Scientist: The target is a GIY-YIG nuclease family protein: MGQSQWYVYLLRGRQRRFYCGITTDLERRVWEHNNDQSRASKCAWACRPLVLVWSTPAESRAEASRIEARIKRLRRPQKQQLVKGELQLKDLTG

The starting nanobody, numbered sequentially, is: EVQLVESGGGLVQAGGSLRLSCVASGITLSNSFTAWYRQPPGNERDWVATILKRLDQEADSVKGRFTVSRDNAKNTLYLQMNSLEPEDTATYYCWDNKSHIWGQGTLVTVSS

Modelled complex:
Amino acid sequence: MGQSQWYVYLLRGRQRRFYCGITTDLERRVWEHNNDQSRASKCAWACRPLVLVWSTPAESRAEASRIEARIKRLRRPQKQQLVKGELQLKDLTG
Amino acid sequence: EVQLVESGGGLVQAGGSLRLSCVASGITLSNSFTAWYRQPPGNERDWVATILKRLDQEADSVKGRFTVSRDNAKNTLYLQMNSLEPEDTATYYCWDNKSHIWGQGTLVTVSS
């Protein structure tokens, strides 16, 4: 129980727009957003090609969802800082 | 410490080919998602290609001309660039998802 690893991730798409989500399988989710319209969000699908640019592990789905919500509120410069390693979410929340 | 070192850049005429290398240390590339990006002069860094465990992705602008691959024994990511065009001129970077580390970049200049 609890063996699945949850991740929060950022994808970057056309016009340098970011999409944030959660998953237990980064490779599958990246593939789905780019290749399987029925499993992609409408926003992500419209912004293809989507590139995995950042991820972080989370202890649970609930924690992944909390981190996701926080990342979605960040402005683009802060999302860029996360990608570059200049901003760490744990420092902001801790 | 994770390090990524790009090499293989240089000056090449349009229509030519180059092969870029990204040698990794401190991380095993076969267990990670890695990508090539490029930064044209005066522009932001832009995505070129990604290699995942069993899947690769290329930007539409380079599809059919660039191929990403990995040599697990050498812990090295490659970008084979064919049919180069002047708009491919950029500093090319490799990036590792697990460590969030970028390499220092290797400059590719394509002249007409």

Colleague: The structures and binding changes all come from computational predictions, not measurements.

Scientist: The first trial is Leu52→Lys in the binder's CDR2, where leucine rests against target Glu27. What is the expected affinity change?

Colleague: A decrease, and no reliable binding pose emerges. Lysine might seem a natural partner for glutamate, but this spot may prefer a nonpolar side chain.

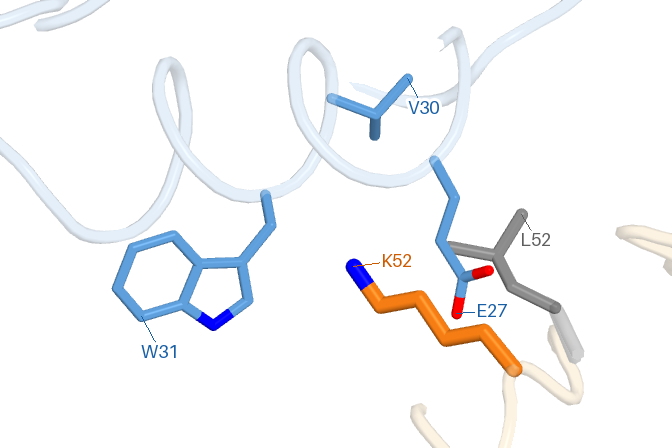
Leu52→Lys near target Glu27, Val30 and Trp31, with the old side chain gray, the new one orange and the target's residues blue. Only one of the repeated predictions is pictured each time, with dashes for its possible hydrogen bonds; the text counts only contacts that most of the models share.

Scientist: Next is Thr50→Tyr, at a CDR2 position with no consistent target contact. True or false: the variant is predicted to bind less tightly than the running best.

Colleague: True. Its placement is uncertain, so I can only guess that the ring is too bulky here.

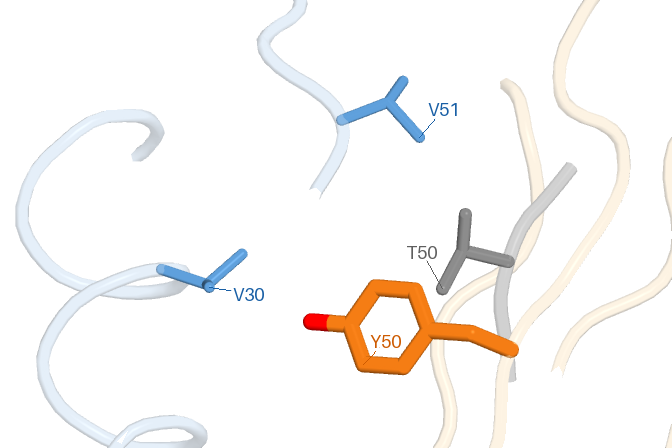
Thr50→Tyr near target Val30 and Val51.

Scientist: Gln57 in CDR2 grazes target Val30, Asn34 and Leu50. Briefly: Gln57→Asn and predicted binding?

Colleague: It impairs it, leaving no dependable pose. Asparagine has the same amide on a shorter arm, so reach may matter.

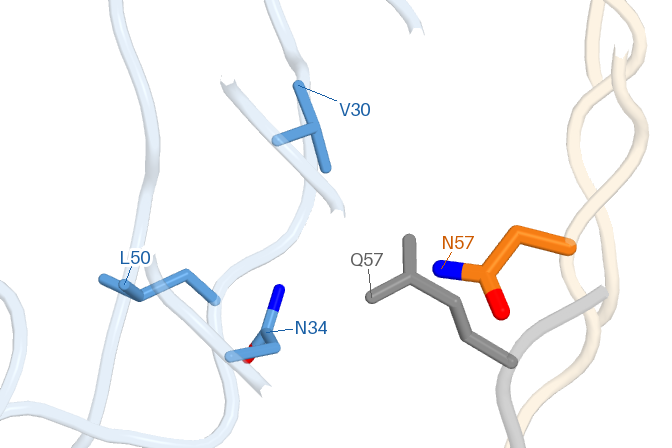
Gln57→Asn near target Val30, Asn34 and Leu50.

Scientist: Now Phe33→Val in CDR1, with Asn97→His and Ser99→Ala in CDR3. Phe33 lies against target Leu26 and Leu52, Asn97 hydrogen-bonds to target Ser55, and Ser99 has no stable partner. What is the expected affinity change?

Colleague: None to speak of, so the starting design remains the running best. Val33 only brushes the leucines, while His97 hydrogen-bonds to target Ser55 and packs along that strand. Ala99 stays unengaged, and binder Lys98 meets target Tyr7. Gains and losses may cancel.

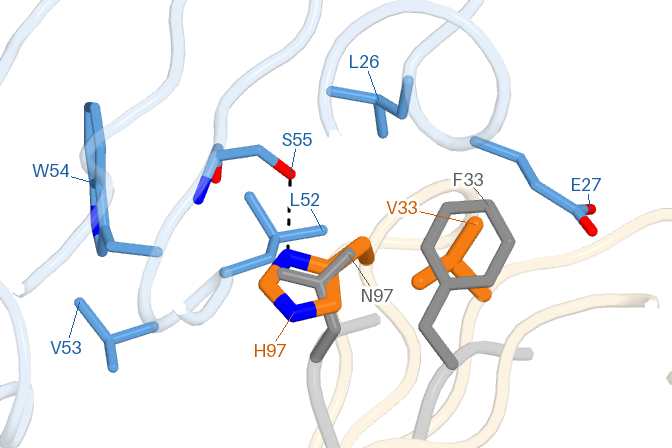
Asn97→His and Phe33→Val near target Leu26, Leu52, Trp54 and Ser55.

Scientist: Take Thr50→Lys, Leu52→Phe and Arg54→Tyr, all in CDR2. Thr50 has no regular contact, Leu52 leans on target Glu27, and Arg54's backbone hydrogen-bonds to that glutamate. True or false: predicted binding weakens.

Colleague: True, and the complex has no convincing arrangement. The loop may be crowded, but I can't single out a substitution.

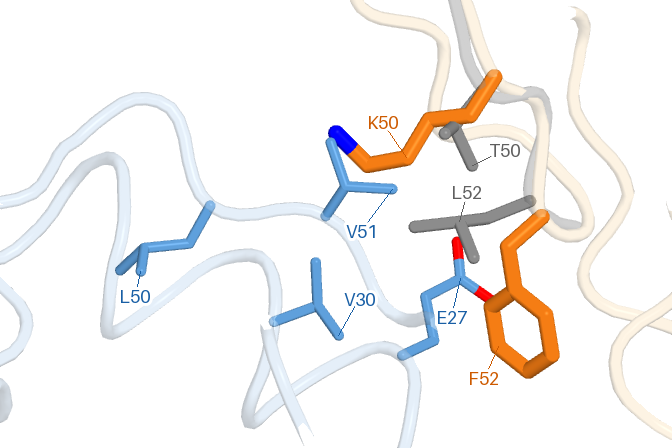
Leu52→Phe and Thr50→Lys laid onto the earlier design's pose, near target Glu27, Val30, Leu50 and Val51.

Scientist: His100 in CDR3 sits against target Trp54 and hydrogen-bonds to the target's Ser55 backbone. Briefly: His100→Trp and modelled binding?

Colleague: It impairs it, with no trustworthy pose. The larger ring may be unable to fit while keeping histidine's hydrogen bond.

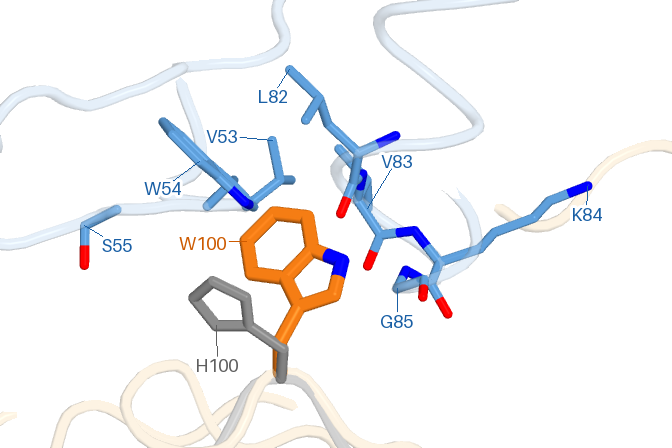
His100→Trp laid onto the earlier design's pose, near target Trp54, Ser55 and Lys84.

Scientist: Consider Leu52→Val and Lys53→Gly in CDR2, with Lys98→Gln in CDR3. Leu52 touches target Glu27, Lys53's backbone hydrogen-bonds to it, and Lys98 has no lasting contact. What is the expected affinity change?

Colleague: An increase, so all three carry forward. Val52 nestles against target Leu26, Glu27 and Leu52, Gly53 skims Glu27, and Gln98 stays free. Binder Asn97 gains a hydrogen bond to the target's Ser55 backbone. A more compact CDR2 may fit better, though the credit can't be divided.

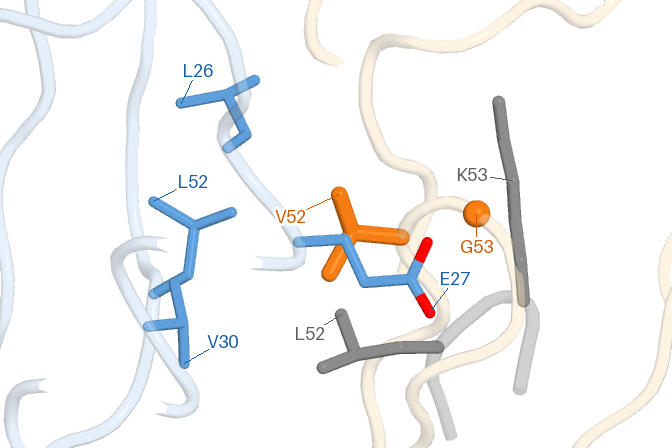
Leu52→Val and Lys53→Gly near target Leu26, Glu27, Val30 and Leu52.

Scientist: Binder Phe33 now covers the target strand from Leu52 to Ser55. True or false: Phe33→Ala is predicted to bind less tightly than the running best.

Colleague: False; it is predicted to bind more tightly, and is kept. Alanine makes only glancing contact, and Asn97 loses its new bond. But binder Tyr37 and Thr50 hydrogen-bond to the target backbone at Val53 and Leu52, respectively, and Tyr37 meets target Val83. Removing the rigid ring may let its neighbours settle against the strand.

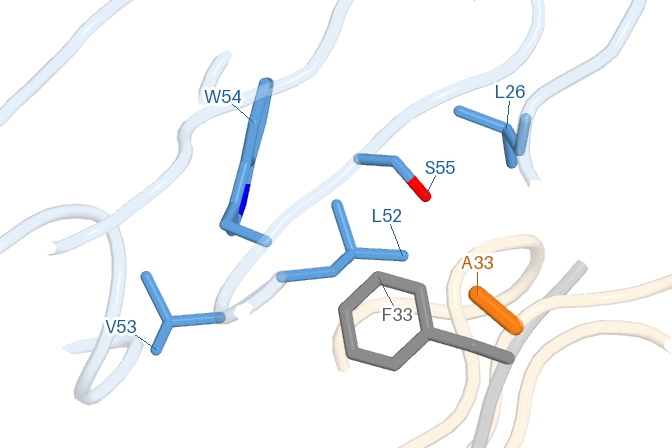
Phe33→Ala near target Leu26 and the Leu52 to Ser55 strand.

Scientist: Next come Thr28→Ser and Ser32→Asn, at CDR1 positions without steady contacts, plus Asn97→Phe, where asparagine touches and hydrogen-bonds to target Ser55. Briefly: these and predicted binding?

Colleague: They impair it. The CDR1 pair stays unengaged. Phe97 spreads over target Leu52 to Ser55 without the hydrogen bond, while binder Trp95 leaves target Trp54 and binder Trp102 leaves target Lys84. The ring may displace its neighbours, but it isn't tested alone.

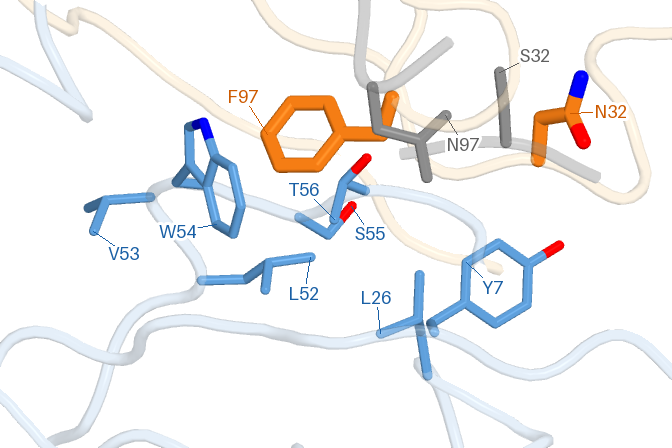
Asn97→Phe and Ser32→Asn near target Tyr7, Leu26, Trp54 and Ser55.

Scientist: Binder Ala33 lightly touches target Leu26, Leu52 and Ser55. What is the expected affinity change for Ala33→Asp?

Colleague: An increase, giving a new running best. Aspartate contacts target Leu52 and hydrogen-bonds to Ser55, whose hydroxyl suits a carboxylate. Binder Leu55 gains target Trp31, and binder Trp95 gains target Val83 and Lys84. Together these apparently outweigh losing Tyr37's contacts and binder Glu44's salt bridge to Lys84.

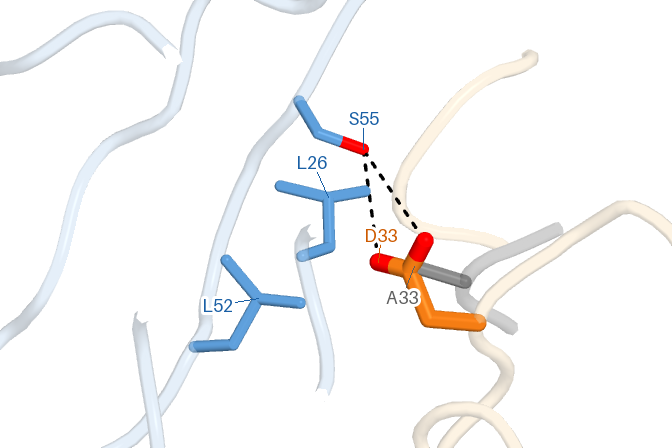
Ala33→Asp near target Leu26, Leu52 and Ser55.

Scientist: Now Asp33→Val, Val52→Leu and Gln98→Tyr. Asp33 holds target Leu52 and Ser55, Val52 meets target Leu26, Glu27 and Leu52, and Gln98 now rests on target Ser55. True or false: predicted binding weakens.

Colleague: True, and by a lot. Val33 keeps only target Leu52, binder Leu52 adds target Val30, and Tyr98 moves to target Tyr7 and Leu26. Binder Gln57 loses a hydrogen bond to the target's Leu52 backbone, and Trp95 loses Val83 and Lys84. Salt bridges gained elsewhere don't seem to compensate, and no single cause is isolated.

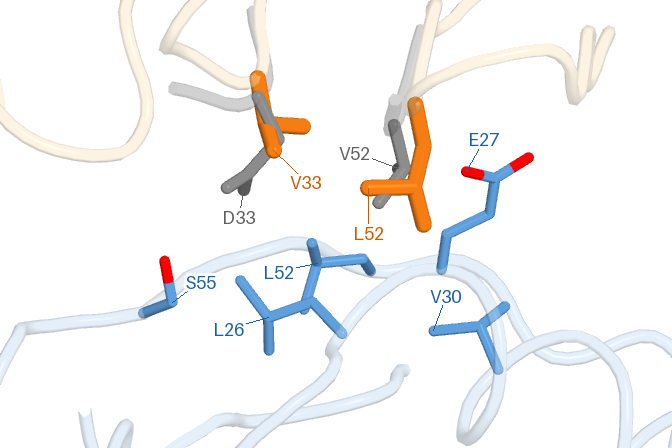
Val52→Leu and Asp33→Val near target Leu26, Glu27, Val30, Leu52 and Ser55.

Scientist: Take Asn31→Gly in CDR1, Arg54→Ser and Gln98→His. Asn31 has no firm contact, Arg54's backbone bonds to target Glu27, and Gln98 touches target Ser55. Briefly: these and computed binding?

Colleague: They impair it. Gly31 stays unengaged, and Ser54 keeps the backbone bond while adding a side-chain bond to Glu27. His98 contacts target Tyr7 and hydrogen-bonds to Ser55, while Asp33 loses its bond there. His98 may compete for that serine, though the other substitutions could matter too.

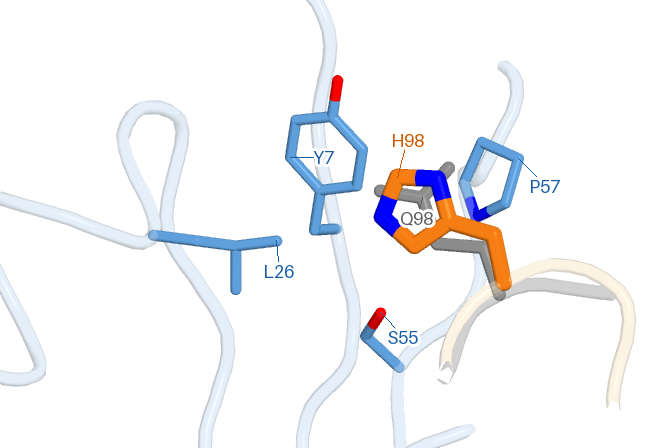
Gln98→His near target Tyr7, Leu26, Ser55 and Pro57.

Scientist: Binder Asn97 now lies on target Val53 and Trp54, hydrogen-bonds to the target's Leu52 backbone, and pairs backbone to backbone with Ser55. What is the expected affinity change for Asn97→Arg?

Colleague: A large decrease, with no credible pose. A long, charged side chain probably can't fit where the small amide meets the strand.

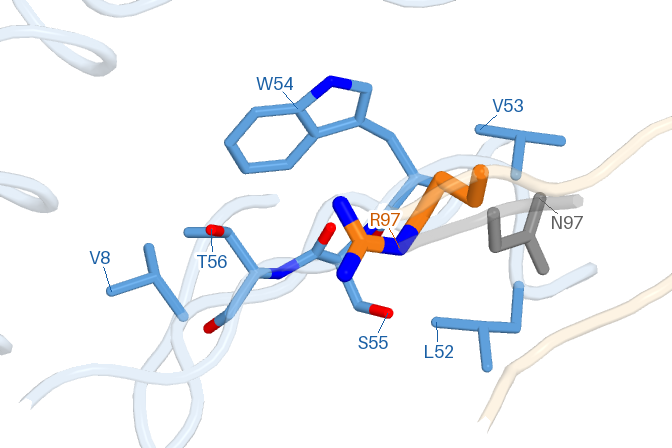
Asn97→Arg laid onto the earlier design's pose, near the target's Leu52 to Thr56 strand.

Scientist: Now Gln98→Tyr alone, replacing the glutamine against target Ser55. True or false: it is predicted to bind less tightly than the running best.

Colleague: True, much less tightly. Tyrosine lies against target Tyr7 and Pro57, while Asp33 and Asn97 lose hydrogen bonds to the strand and binder Leu55 leaves target Trp31. The ring may pull the binder out of position, which could also explain the earlier combination containing it.

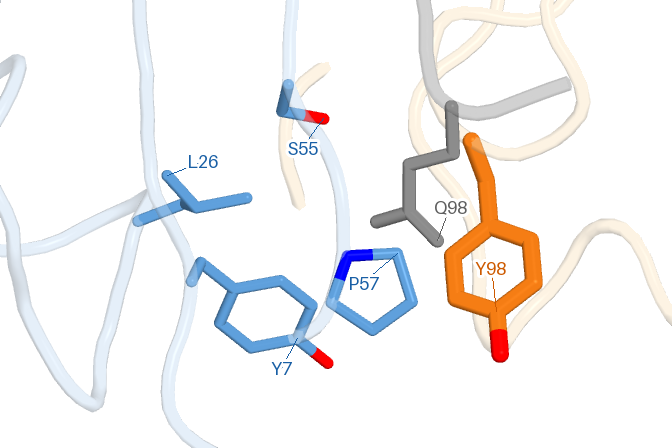
Gln98→Tyr near target Tyr7, Leu26, Ser55 and Pro57.

Scientist: Briefly: Gln98→Lys, replacing that same Ser55 contact, and predicted binding?

Colleague: It impairs it. Lysine touches and hydrogen-bonds to target Tyr7, and Asp33 again loses its bond to Ser55. Histidine, tyrosine and lysine all reach Tyr7, suggesting that this contact comes at the expense of a better fit along the strand.

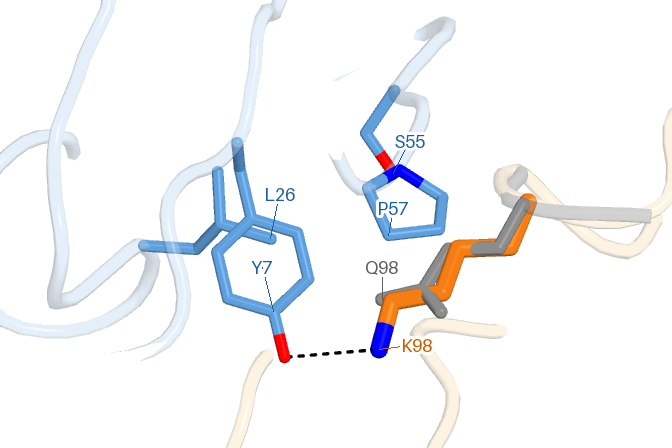
Gln98→Lys near target Tyr7, Leu26, Ser55 and Pro57.

Scientist: What is the expected affinity change for Asn97→Ser, at the position gripping target Leu52 to Ser55?

Colleague: A large decrease, and the pose is unresolved. Serine is polar but may be too short to replace the amide's hydrogen bonding. With arginine also faring badly, both length and chemistry seem to count.

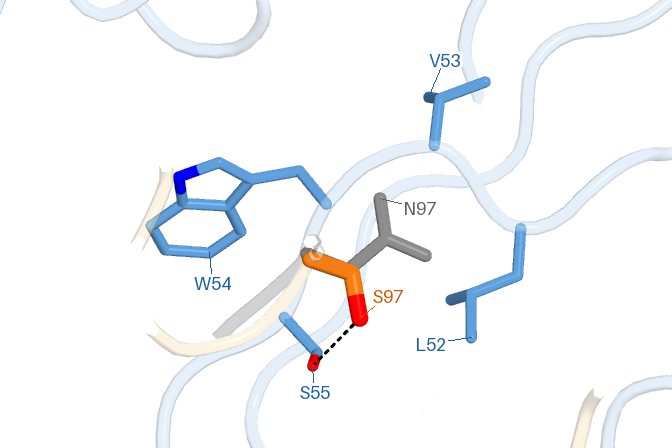
Asn97→Ser near target Leu52, Val53, Trp54 and Ser55.

Scientist: Binder Asp33 contacts target Leu52 and hydrogen-bonds to Ser55. True or false: Asp33→Met weakens predicted binding.

Colleague: False; predicted binding tightens, and methionine is kept. It lies along target Leu52 to Ser55, Tyr37 regains target Val53 and Val83, and Glu44 packs against target Lys84, although binder Val52 and Leu55 shed some contacts. So aspartate's hydrogen bond is dispensable. A flexible chain may cover the same strand as phenylalanine without obstructing its neighbours.

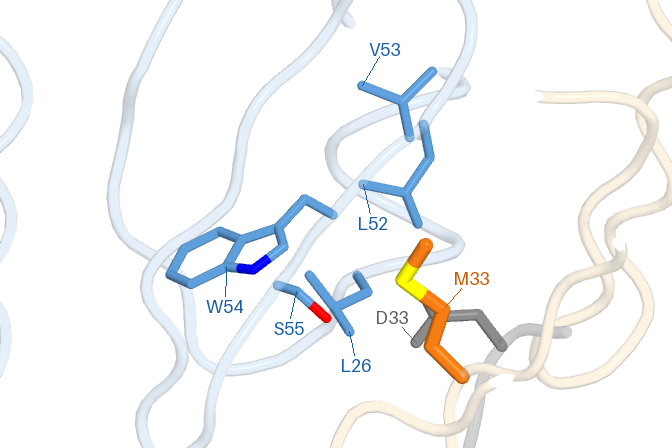
Asp33→Met near target Leu26 and the Leu52 to Ser55 strand.

Scientist: Gly53 in CDR2 just skims target Glu27. Briefly: Gly53→Ala and modelled binding?

Colleague: It impairs it severely, leaving no reliable pose. This version of the loop may need a backbone shape that glycine adopts easily, although the starting loop accommodates lysine.

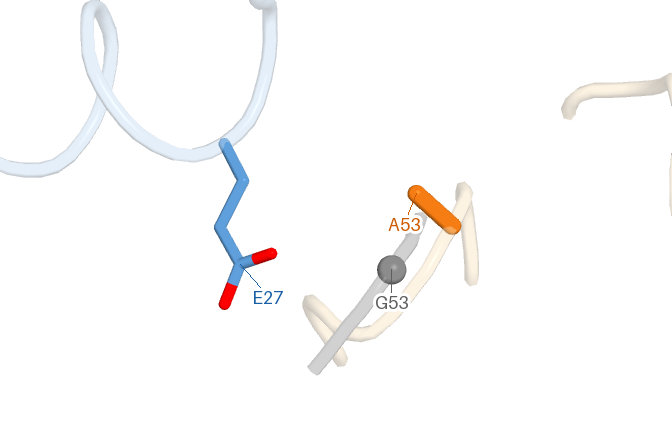
Gly53→Ala near target Glu27.

Scientist: Asn31 in CDR1 faintly touches target Tyr7. What is the expected affinity change for Asn31→Asp?

Colleague: A large decrease, with no settled pose. So faint a contact doesn't explain it; the added charge might disturb the loop.

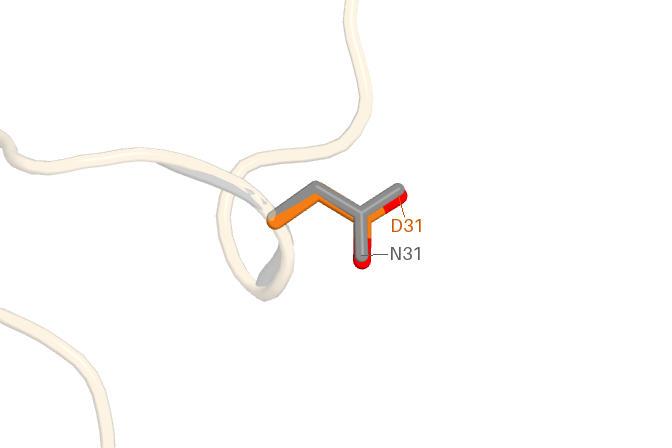
Asn31→Asp laid onto the earlier design's pose, with no target residue close enough to be drawn.

Scientist: Which design is best overall?

Colleague: The one carrying Phe33→Met, Leu52→Val, Lys53→Gly and Lys98→Gln. It is predicted to bind far better than the start, with a confidently modelled interface.

Its sequence is: EVQLVESGGGLVQAGGSLRLSCVASGITLSNSMTAWYRQPPGNERDWVATIVGRLDQEADSVKGRFTVSRDNAKNTLYLQMNSLEPEDTATYYCWDNQSHIWGQGTLVTVSS

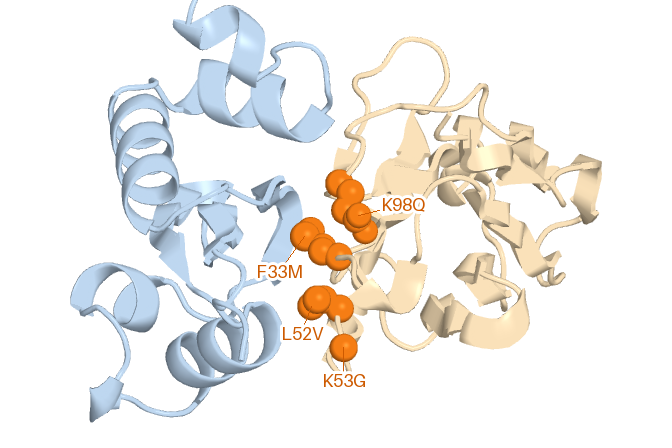
The whole final complex, with the target pale blue, the binder pale orange and the side chains that differ from the start as orange spheres.

Scientist: What does this target want from a binder?

Colleague: The predictions favor a close fit along the target's Leu50 to Thr56 stretch. Binder Tyr37, Thr50 and Gln57 hydrogen-bond to its backbone, while Asn97 and His100 offer polar partners to target Ser55 and Thr56. Flexible Met33 and aromatic Trp47 and Trp95 supply packing.

Against the target's Leu26 to Val30 helix, they favor nonpolar binder Val52 and Leu55, glycine at 53, and Arg54's backbone bond to target Glu27. In the framework, acidic Asp46 pairs with target Arg12 and Arg16, and Glu44 with target Lys84, which binder Trp102 also touches.

They disfavor bulk at binder positions 50 and 100, lysine at 52, a shorter amide at 57, arginine or serine at 97, alanine at 53 and aspartate at 31. At 98, they prefer glutamine to side chains that reach for target Tyr7.